# Designing a minibinder against a spiny lobster C-type lectin

The target is the C-type lectin mosGCTL-7-like from Panulirus ornatus, possibly a single domain of it.

Target sequence: MSLTSLLLLAGAVISVAGQHNQTSRTNVGLTCDPPFYEVGGRCLLIDFDDFSTWEGMRAFCQSLGGDLVKIDSGDLFSAIVRYLHDNARPDFYYWIGATDAGHEGSWVWPDGSAVQMGTPFWANFGCDNDQKPSGSDTENCAILDPYLHLYFVDTTCEYDKGFAICEK

Its site combines an acidic patch (Asp47, Asp49, Asp50), a largely nonpolar surface (Pro34, Pro35, Tyr37, Leu45, Phe48, Phe60, Leu64, Tyr83) and a rim running from Asn87 to Arg89.

The starting binder, 82 residues long: MKEELSEEDLAEFKASVLDDLDDARERYKDRRKGYEFETSSGKYRFRFIHIEEDALLFRLFKGDDKFYLYYVKGEEPKVYYR

All structures and binding effects here are computed predictions, not measurements. Each round mutates the parent, the best binder so far, and is judged against it.

## The target's rim and its surroundings

Problem 1. Binder Arg31 hydrogen-bonds to target Asn87, Arg32 lies against target Ala88 and Arg89, and Ile49 meets target Tyr37 and Tyr83. What does p.Arg31Pro/p.Arg32Leu/p.Ile49Leu do?

Solution. It is predicted to be neutral, and the parent stays. In a shifted pose, the new residues rest on target Asn87, Arg89 and Phe48 respectively. Nonpolar contact may offset the lost hydrogen bonds.

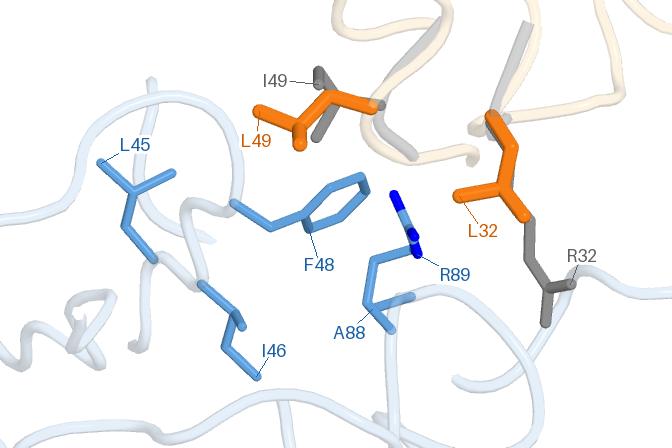
Mutations p.Ile49Leu/p.Arg32Leu near target Phe48, Ala88 and Arg89, old binder overlaid on the new pose, with old side chains gray, new ones orange and target residues blue. These views use one predicted model apiece and draw its polar contacts as dashes; some don't hold up in repeat predictions, and the text doesn't count them.

Problem 2. Binder Arg31 bonds to target Asn87, Lys43 has no lasting contact, and Arg82 leans on target Phe60. How does p.Arg31Ser/p.Lys43Asn/p.Arg82Leu fare?

Solution. It ranks better and becomes the parent. The pose shifts, Ser31 only grazes target Asn87, and Asn43 stays free. Leu82 covers target Phe60 and Leu64, plausibly suiting that greasy patch better than a charged residue, though its share is not isolated.

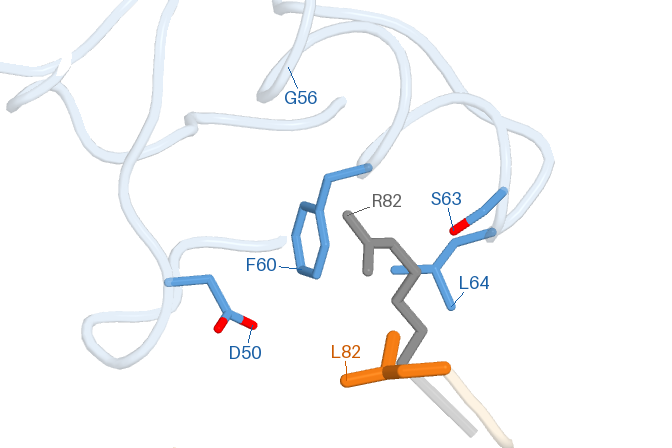
Mutation p.Arg82Leu beside target Phe60 and Leu64.

Problem 3. Binder Ser31 grazes target Asn87, Arg59 pairs with the acidic patch, and Gly34 and Asp65 lack steady contacts. What follows from p.Ser31Pro/p.Gly34Leu/p.Arg59Lys/p.Asp65Arg?

Solution. The set is predicted to be beneficial and is kept. Pro31 settles against target Phe48 and Arg89, Lys59 retains the salt bridges, and Leu34 and Arg65 make no steady contact. The shifted pose also pairs binder Arg32 with target Asp91 and binder Lys66 with target Asp49. No single mutation can take the credit.

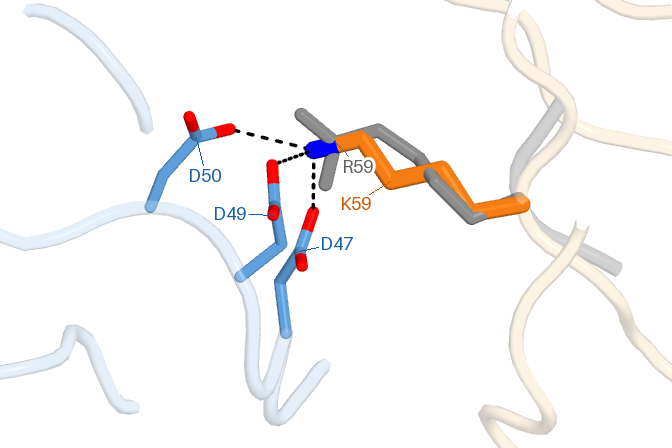
Mutation p.Arg59Lys among target Asp47, Asp49 and Asp50.

Problem 4. Binder Pro31 touches target Phe48 and Arg89, while the binder's own Phe48 skims target Asn87. Where does p.Pro31Asn/p.Phe48Leu rank?

Solution. It ranks better, and both mutations carry forward. Asn31 keeps target Phe48 and hydrogen-bonds to the backbone of target Asn87, while Leu48 has no steady partner. The new bond may compensate for salt bridges to target Asp49 lost as the pose shifts.

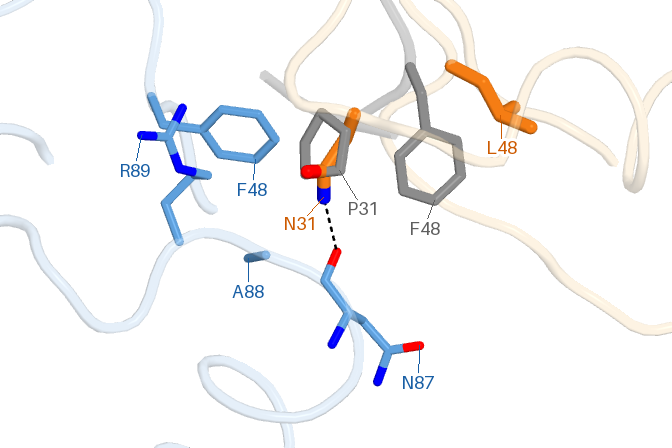
Mutations p.Pro31Asn/p.Phe48Leu near target Phe48, Asn87, Ala88 and Arg89.

Problem 5. Binder Arg32 lies against target Arg89, despite their like charges, and forms a salt bridge with target Asp91. What is the effect of p.Arg32Lys?

Solution. The variant ranks far worse. Lys32 moves to target Asp86, holding Arg89 through a backbone hydrogen bond, and binder Asn31 loses its bond to target Asn87. Charge alone seems insufficient; arginine's flat guanidinium group may help seat this loop.

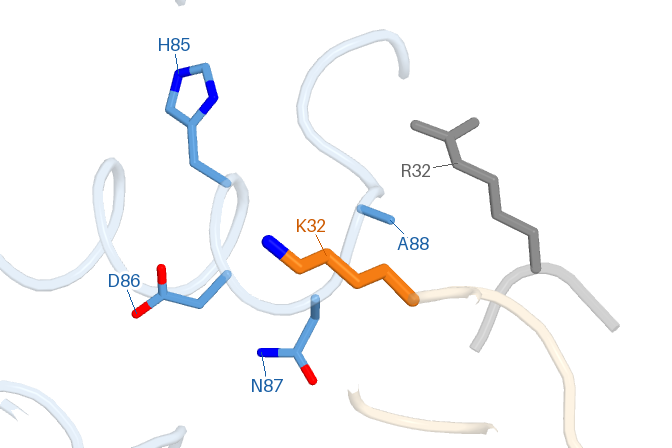
Mutation p.Arg32Lys near target Asp86 and Asn87, old binder overlaid on the new pose.

Problem 6. Binder Arg32 still meets target Arg89 and Asp91, and Lys78 has no lasting contact. What about p.Arg32Ser/p.Lys78Val?

Solution. The pair is predicted to be deleterious. The pose shifts, Ser32 scarcely reaches target Arg89, and Val78 stays free. Serine is probably too short to replace arginine's contacts, although valine may contribute.

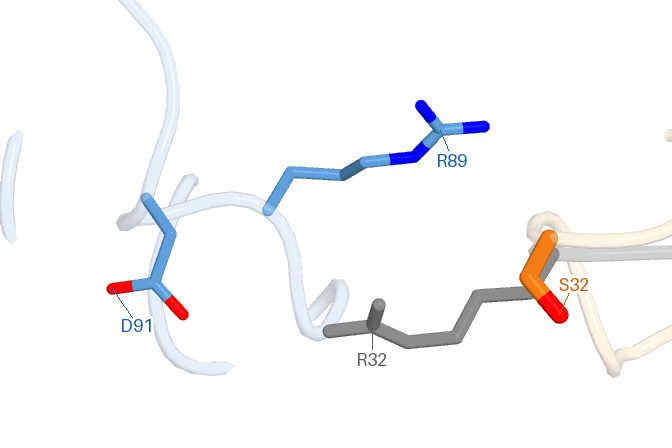
Mutation p.Arg32Ser near target Arg89 and Asp91.

Problem 7. Binder Asp54 only brushes target Arg25. How does p.Asp54Glu compare?

Solution. It ranks worse. Glu54 finds no steady partner, and the binder adopts a different pose. So faint an original contact does not explain the result.

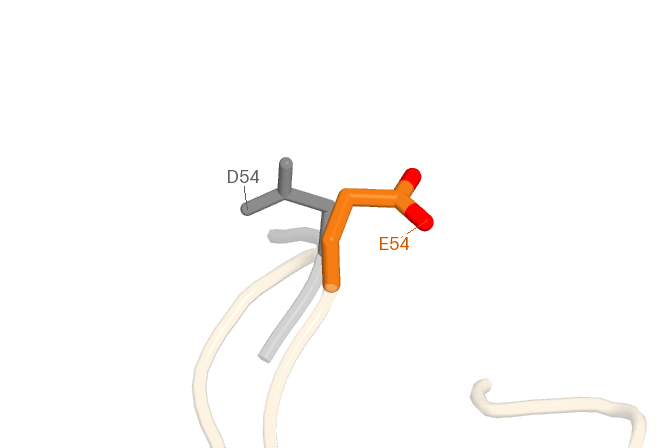
Mutation p.Asp54Glu, old binder overlaid on the new pose, with no target residue near enough to draw.

## The acidic patch and the neighbouring loop

Problem 8. Binder Lys59 forms salt bridges with target Asp47 and Asp50 and rests on Asp49. What does p.Lys59Arg do?

Solution. Restoring arginine is predicted to be beneficial, giving a new parent. Its partners are unchanged, but guanidinium may engage clustered carboxylates better than lysine's amine. Round 3 may therefore have gained despite its lysine.

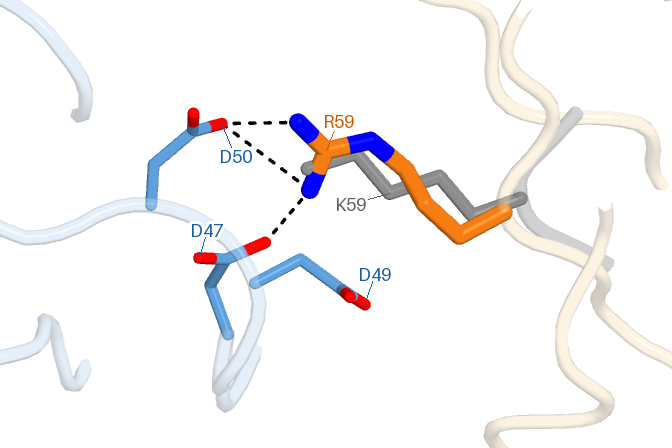
Mutation p.Lys59Arg among target Asp47, Asp49 and Asp50.

Problem 9. Binder Asn31 now touches target Phe48 and bonds to the backbone of target Asn87 and Ala88; binder Asp23 and Tyr28 lack steady contacts. How does p.Asp23Glu/p.Tyr28Phe/p.Asn31Pro fare?

Solution. It ranks far worse. Glu23 stays free, Phe28 reaches target Asn87, and Pro31 merely rests on target Ala88. Binder Arg32 and Arg47 lose packing as the pose shifts. Proline, part of an earlier gain when it replaced serine, cannot donate asparagine's hydrogen bonds, which may matter here.

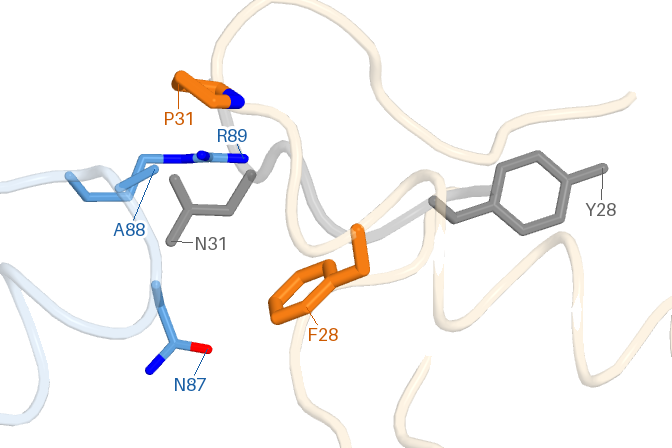
Mutations p.Asn31Pro/p.Tyr28Phe beside target Asn87, Ala88 and Arg89, old binder overlaid on the new pose.

Problem 10. Binder Arg32 lies on target Arg89, Lys66 pairs with target Asp50, and Tyr70 covers target Pro34. What comes of p.Arg32Phe/p.Lys66Val/p.Tyr70Phe?

Solution. The prediction is strongly deleterious. Phe70 keeps target Pro34, but Phe32 moves to target Asn87, Val66 cannot form the salt bridge, and binder Asn31 loses contacts in the shifted pose. The two lost basic residues are the likelier causes.

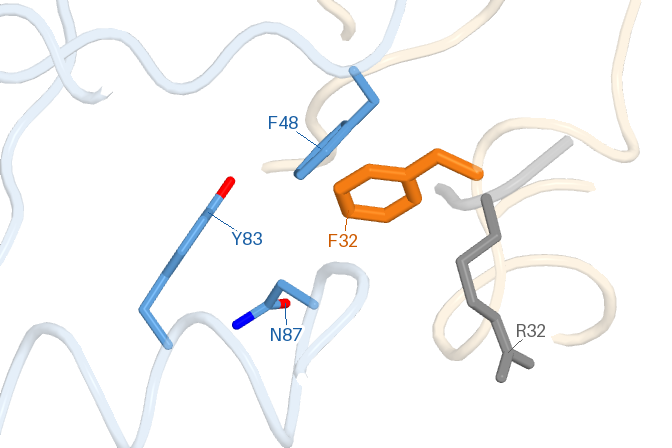
Mutation p.Arg32Phe near target Phe48, Tyr83 and Asn87, old binder overlaid on the new pose.

Problem 11. Binder Arg59 bridges target Asp47 and Asp50 and rests on Asp49. What happens with p.Arg59Met?

Solution. This ranks far worse. Met59 still touches target Asp49, but the salt bridges vanish and the binder docks differently. Methionine is long but uncharged, so positive charge appears to be what anchors this position.

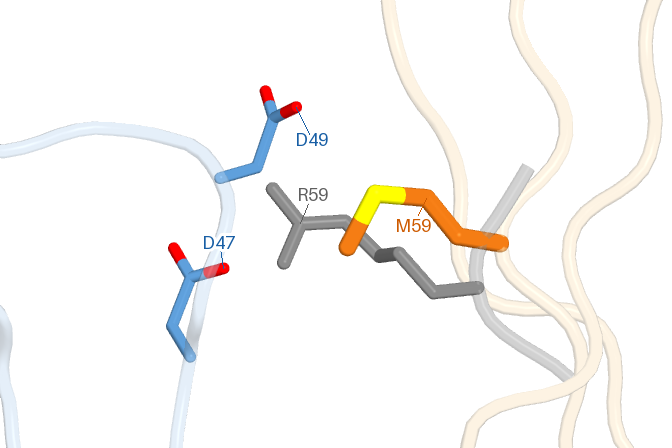
Mutation p.Arg59Met near target Asp47 and Asp49, old binder overlaid on the new pose.

Problem 12. Binder Arg47 pairs with target Asp49 and, like binder Ile49, touches target Phe48; binder Glu52 skims target Tyr37. Where does p.Arg47Lys/p.Ile49Thr/p.Glu52Pro rank?

Solution. It ranks far worse. Lys47 keeps the salt bridge, but binder positions 47, 49 and 31 all lose packing against target Phe48. Uncovering that ring may be costly. Pro52 still skims target Tyr37, though proline could also strain its strand.

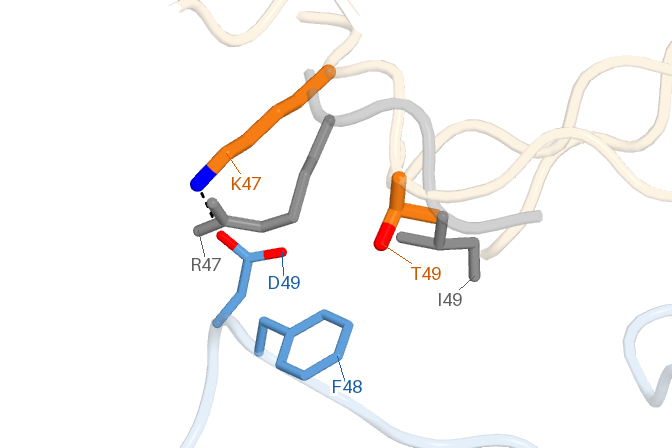
Mutations p.Arg47Lys/p.Ile49Thr beside target Phe48 and Asp49, old binder overlaid on the new pose.

## The binder's contact loops

Problem 13. Binder Asn31 bonds to the rim, Tyr80 covers target Pro34 and Pro35, and Leu82 covers target Phe60 and Leu64. What does p.Asn31Thr/p.Tyr80Gln/p.Leu82Ser do?

Solution. It is predicted to be deleterious. In a shifted pose, Thr31 and Ser82 hardly reach the target, and Gln80 retains only target Pro35. Lost rim bonds and thinner nonpolar packing could both contribute.

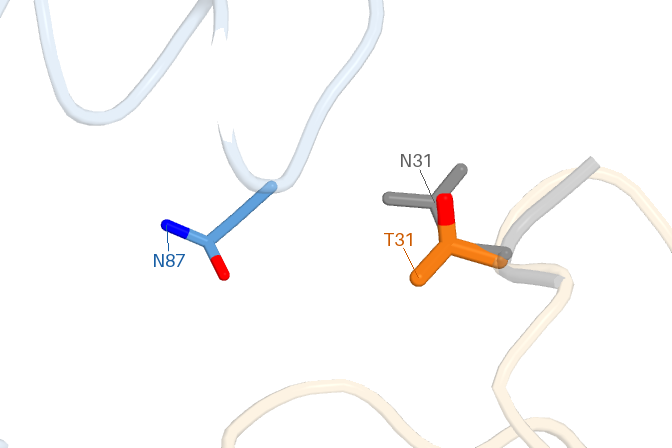
Mutation p.Asn31Thr near target Asn87, old binder overlaid on the new pose.

Problem 14. Binder Asn31 holds the rim and target Phe48, Lys66 pairs with target Asp50, and Leu82 meets target Phe60 and Leu64. How does p.Asn31Tyr/p.Lys66Asn/p.Leu82Tyr compare?

Solution. The variant ranks far worse. Tyr31 bonds to the backbone of target Ala88 but gives up Asn87 and Phe48, Asn66 loses the salt bridge, and Tyr82 keeps only target Leu64. The larger rings seem to fit less well, though the lost charge may matter as much.

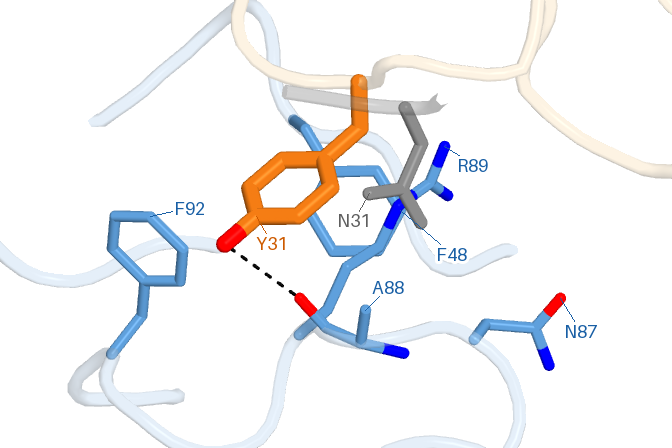
Mutation p.Asn31Tyr near target Phe48, Asn87, Ala88 and Arg89.

## The binder's sheet and outer surface

Problem 15. Binder Ile49 touches target Phe48, and His50 lies against target Tyr37 and hydrogen-bonds to Tyr83. Binder Arg59 meets the acidic patch, and Tyr70 target Pro34. What follows from p.Ile49Val/p.His50Ile/p.Arg59Asp/p.Tyr70Phe?

Solution. The set is predicted to be strongly deleterious, with no reliable binding arrangement from which to read contacts. Asp59 would plausibly repel the target's aspartates, and isoleucine lacks histidine's hydrogen-bonding ring.

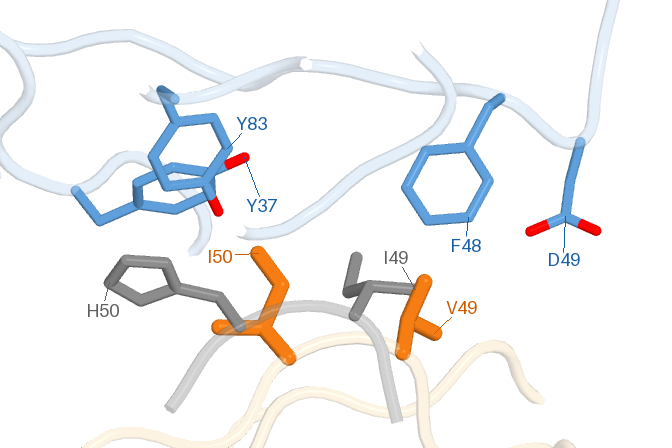
Mutations p.His50Ile/p.Ile49Val near target Tyr37, Phe48 and Tyr83, variant overlaid on the parent's pose.

Problem 16. Binder His50 meets target Tyr37 and Tyr83, Leu57 sits against target Pro35 and Tyr37, and Tyr81 has no lasting contact. How does p.His50Gln/p.Leu57Tyr/p.Tyr81Phe fare?

Solution. It ranks far worse, and its placement is too uncertain to assign contacts. Tyr57 may crowd the space leucine fills, and Gln50 may miss histidine's ring packing.

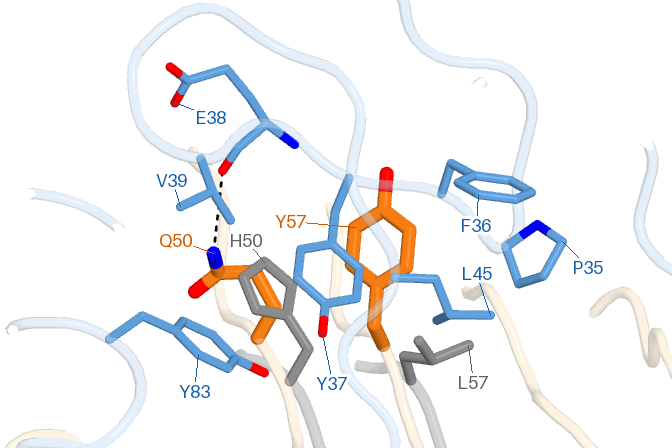
Mutations p.Leu57Tyr/p.His50Gln near target Pro35, Tyr37 and Tyr83.

Problem 17. Neither binder Lys2 nor Glu38 steadily touches the target. What is the effect of p.Lys2Arg/p.Glu38Lys?

Solution. The pair is predicted to be neutral, so the parent stays. Neither replacement makes steady contact, which probably explains why even a charge reversal matters little.

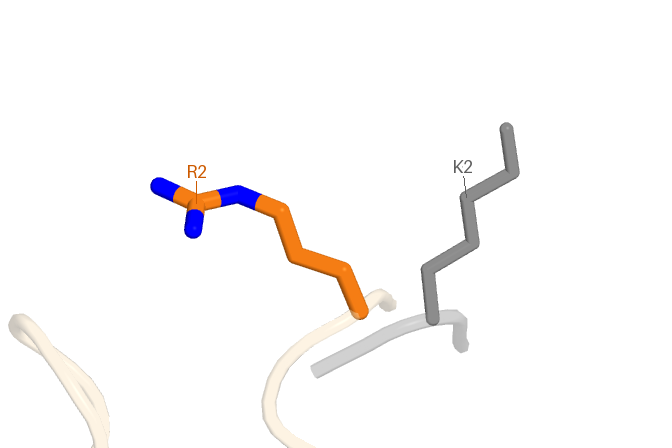
Mutation p.Lys2Arg, with no target residue near enough to draw.

## What the target wants

The best design comes from round 8. It ranks far better than the start, has a confidently predicted interface, and carries p.Arg31Asn/p.Gly34Leu/p.Lys43Asn/p.Phe48Leu/p.Asp65Arg/p.Arg82Leu.

Its sequence: MKEELSEEDLAEFKASVLDDLDDARERYKDNRKLYEFETSSGNYRFRLIHIEEDALLFRLFKGDRKFYLYYVKGEEPKVYYL

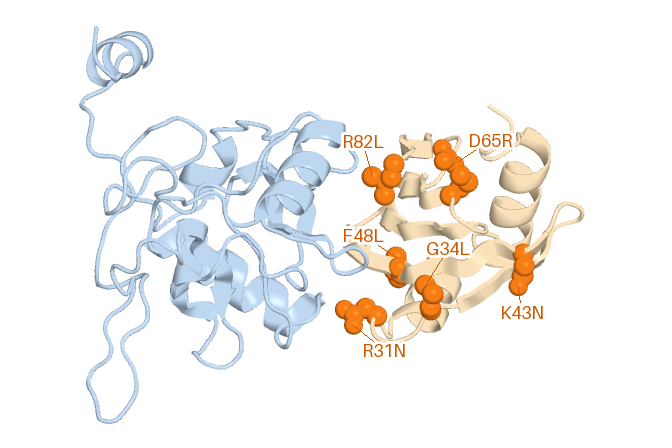
The final complex, target pale blue and binder pale orange, with side chains that differ from the start as orange spheres.

The predictions favor positive charge facing the acidic patch: arginine over lysine at binder position 59, supported by Arg47 and Lys66, with Tyr68 hydrogen-bonding to target Asp47. At the rim, they favor binder Asn31 bonding to the target backbone and Arg32 lying against target Arg89.

On the nonpolar surface, they favor binder Leu82 on target Phe60 and Leu64, Ile49 on target Phe48, His50 and Leu57 around target Tyr37, and aromatic residues at binder positions 68, 70 and 80 over the target's prolines. These preferences rest on combined mutations or on contacts alone, so they are less certain.

The predictions argue against an uncharged or acidic residue at binder position 59, replacing Arg32 even with lysine, lengthening Asp54, and uncovering target Phe48.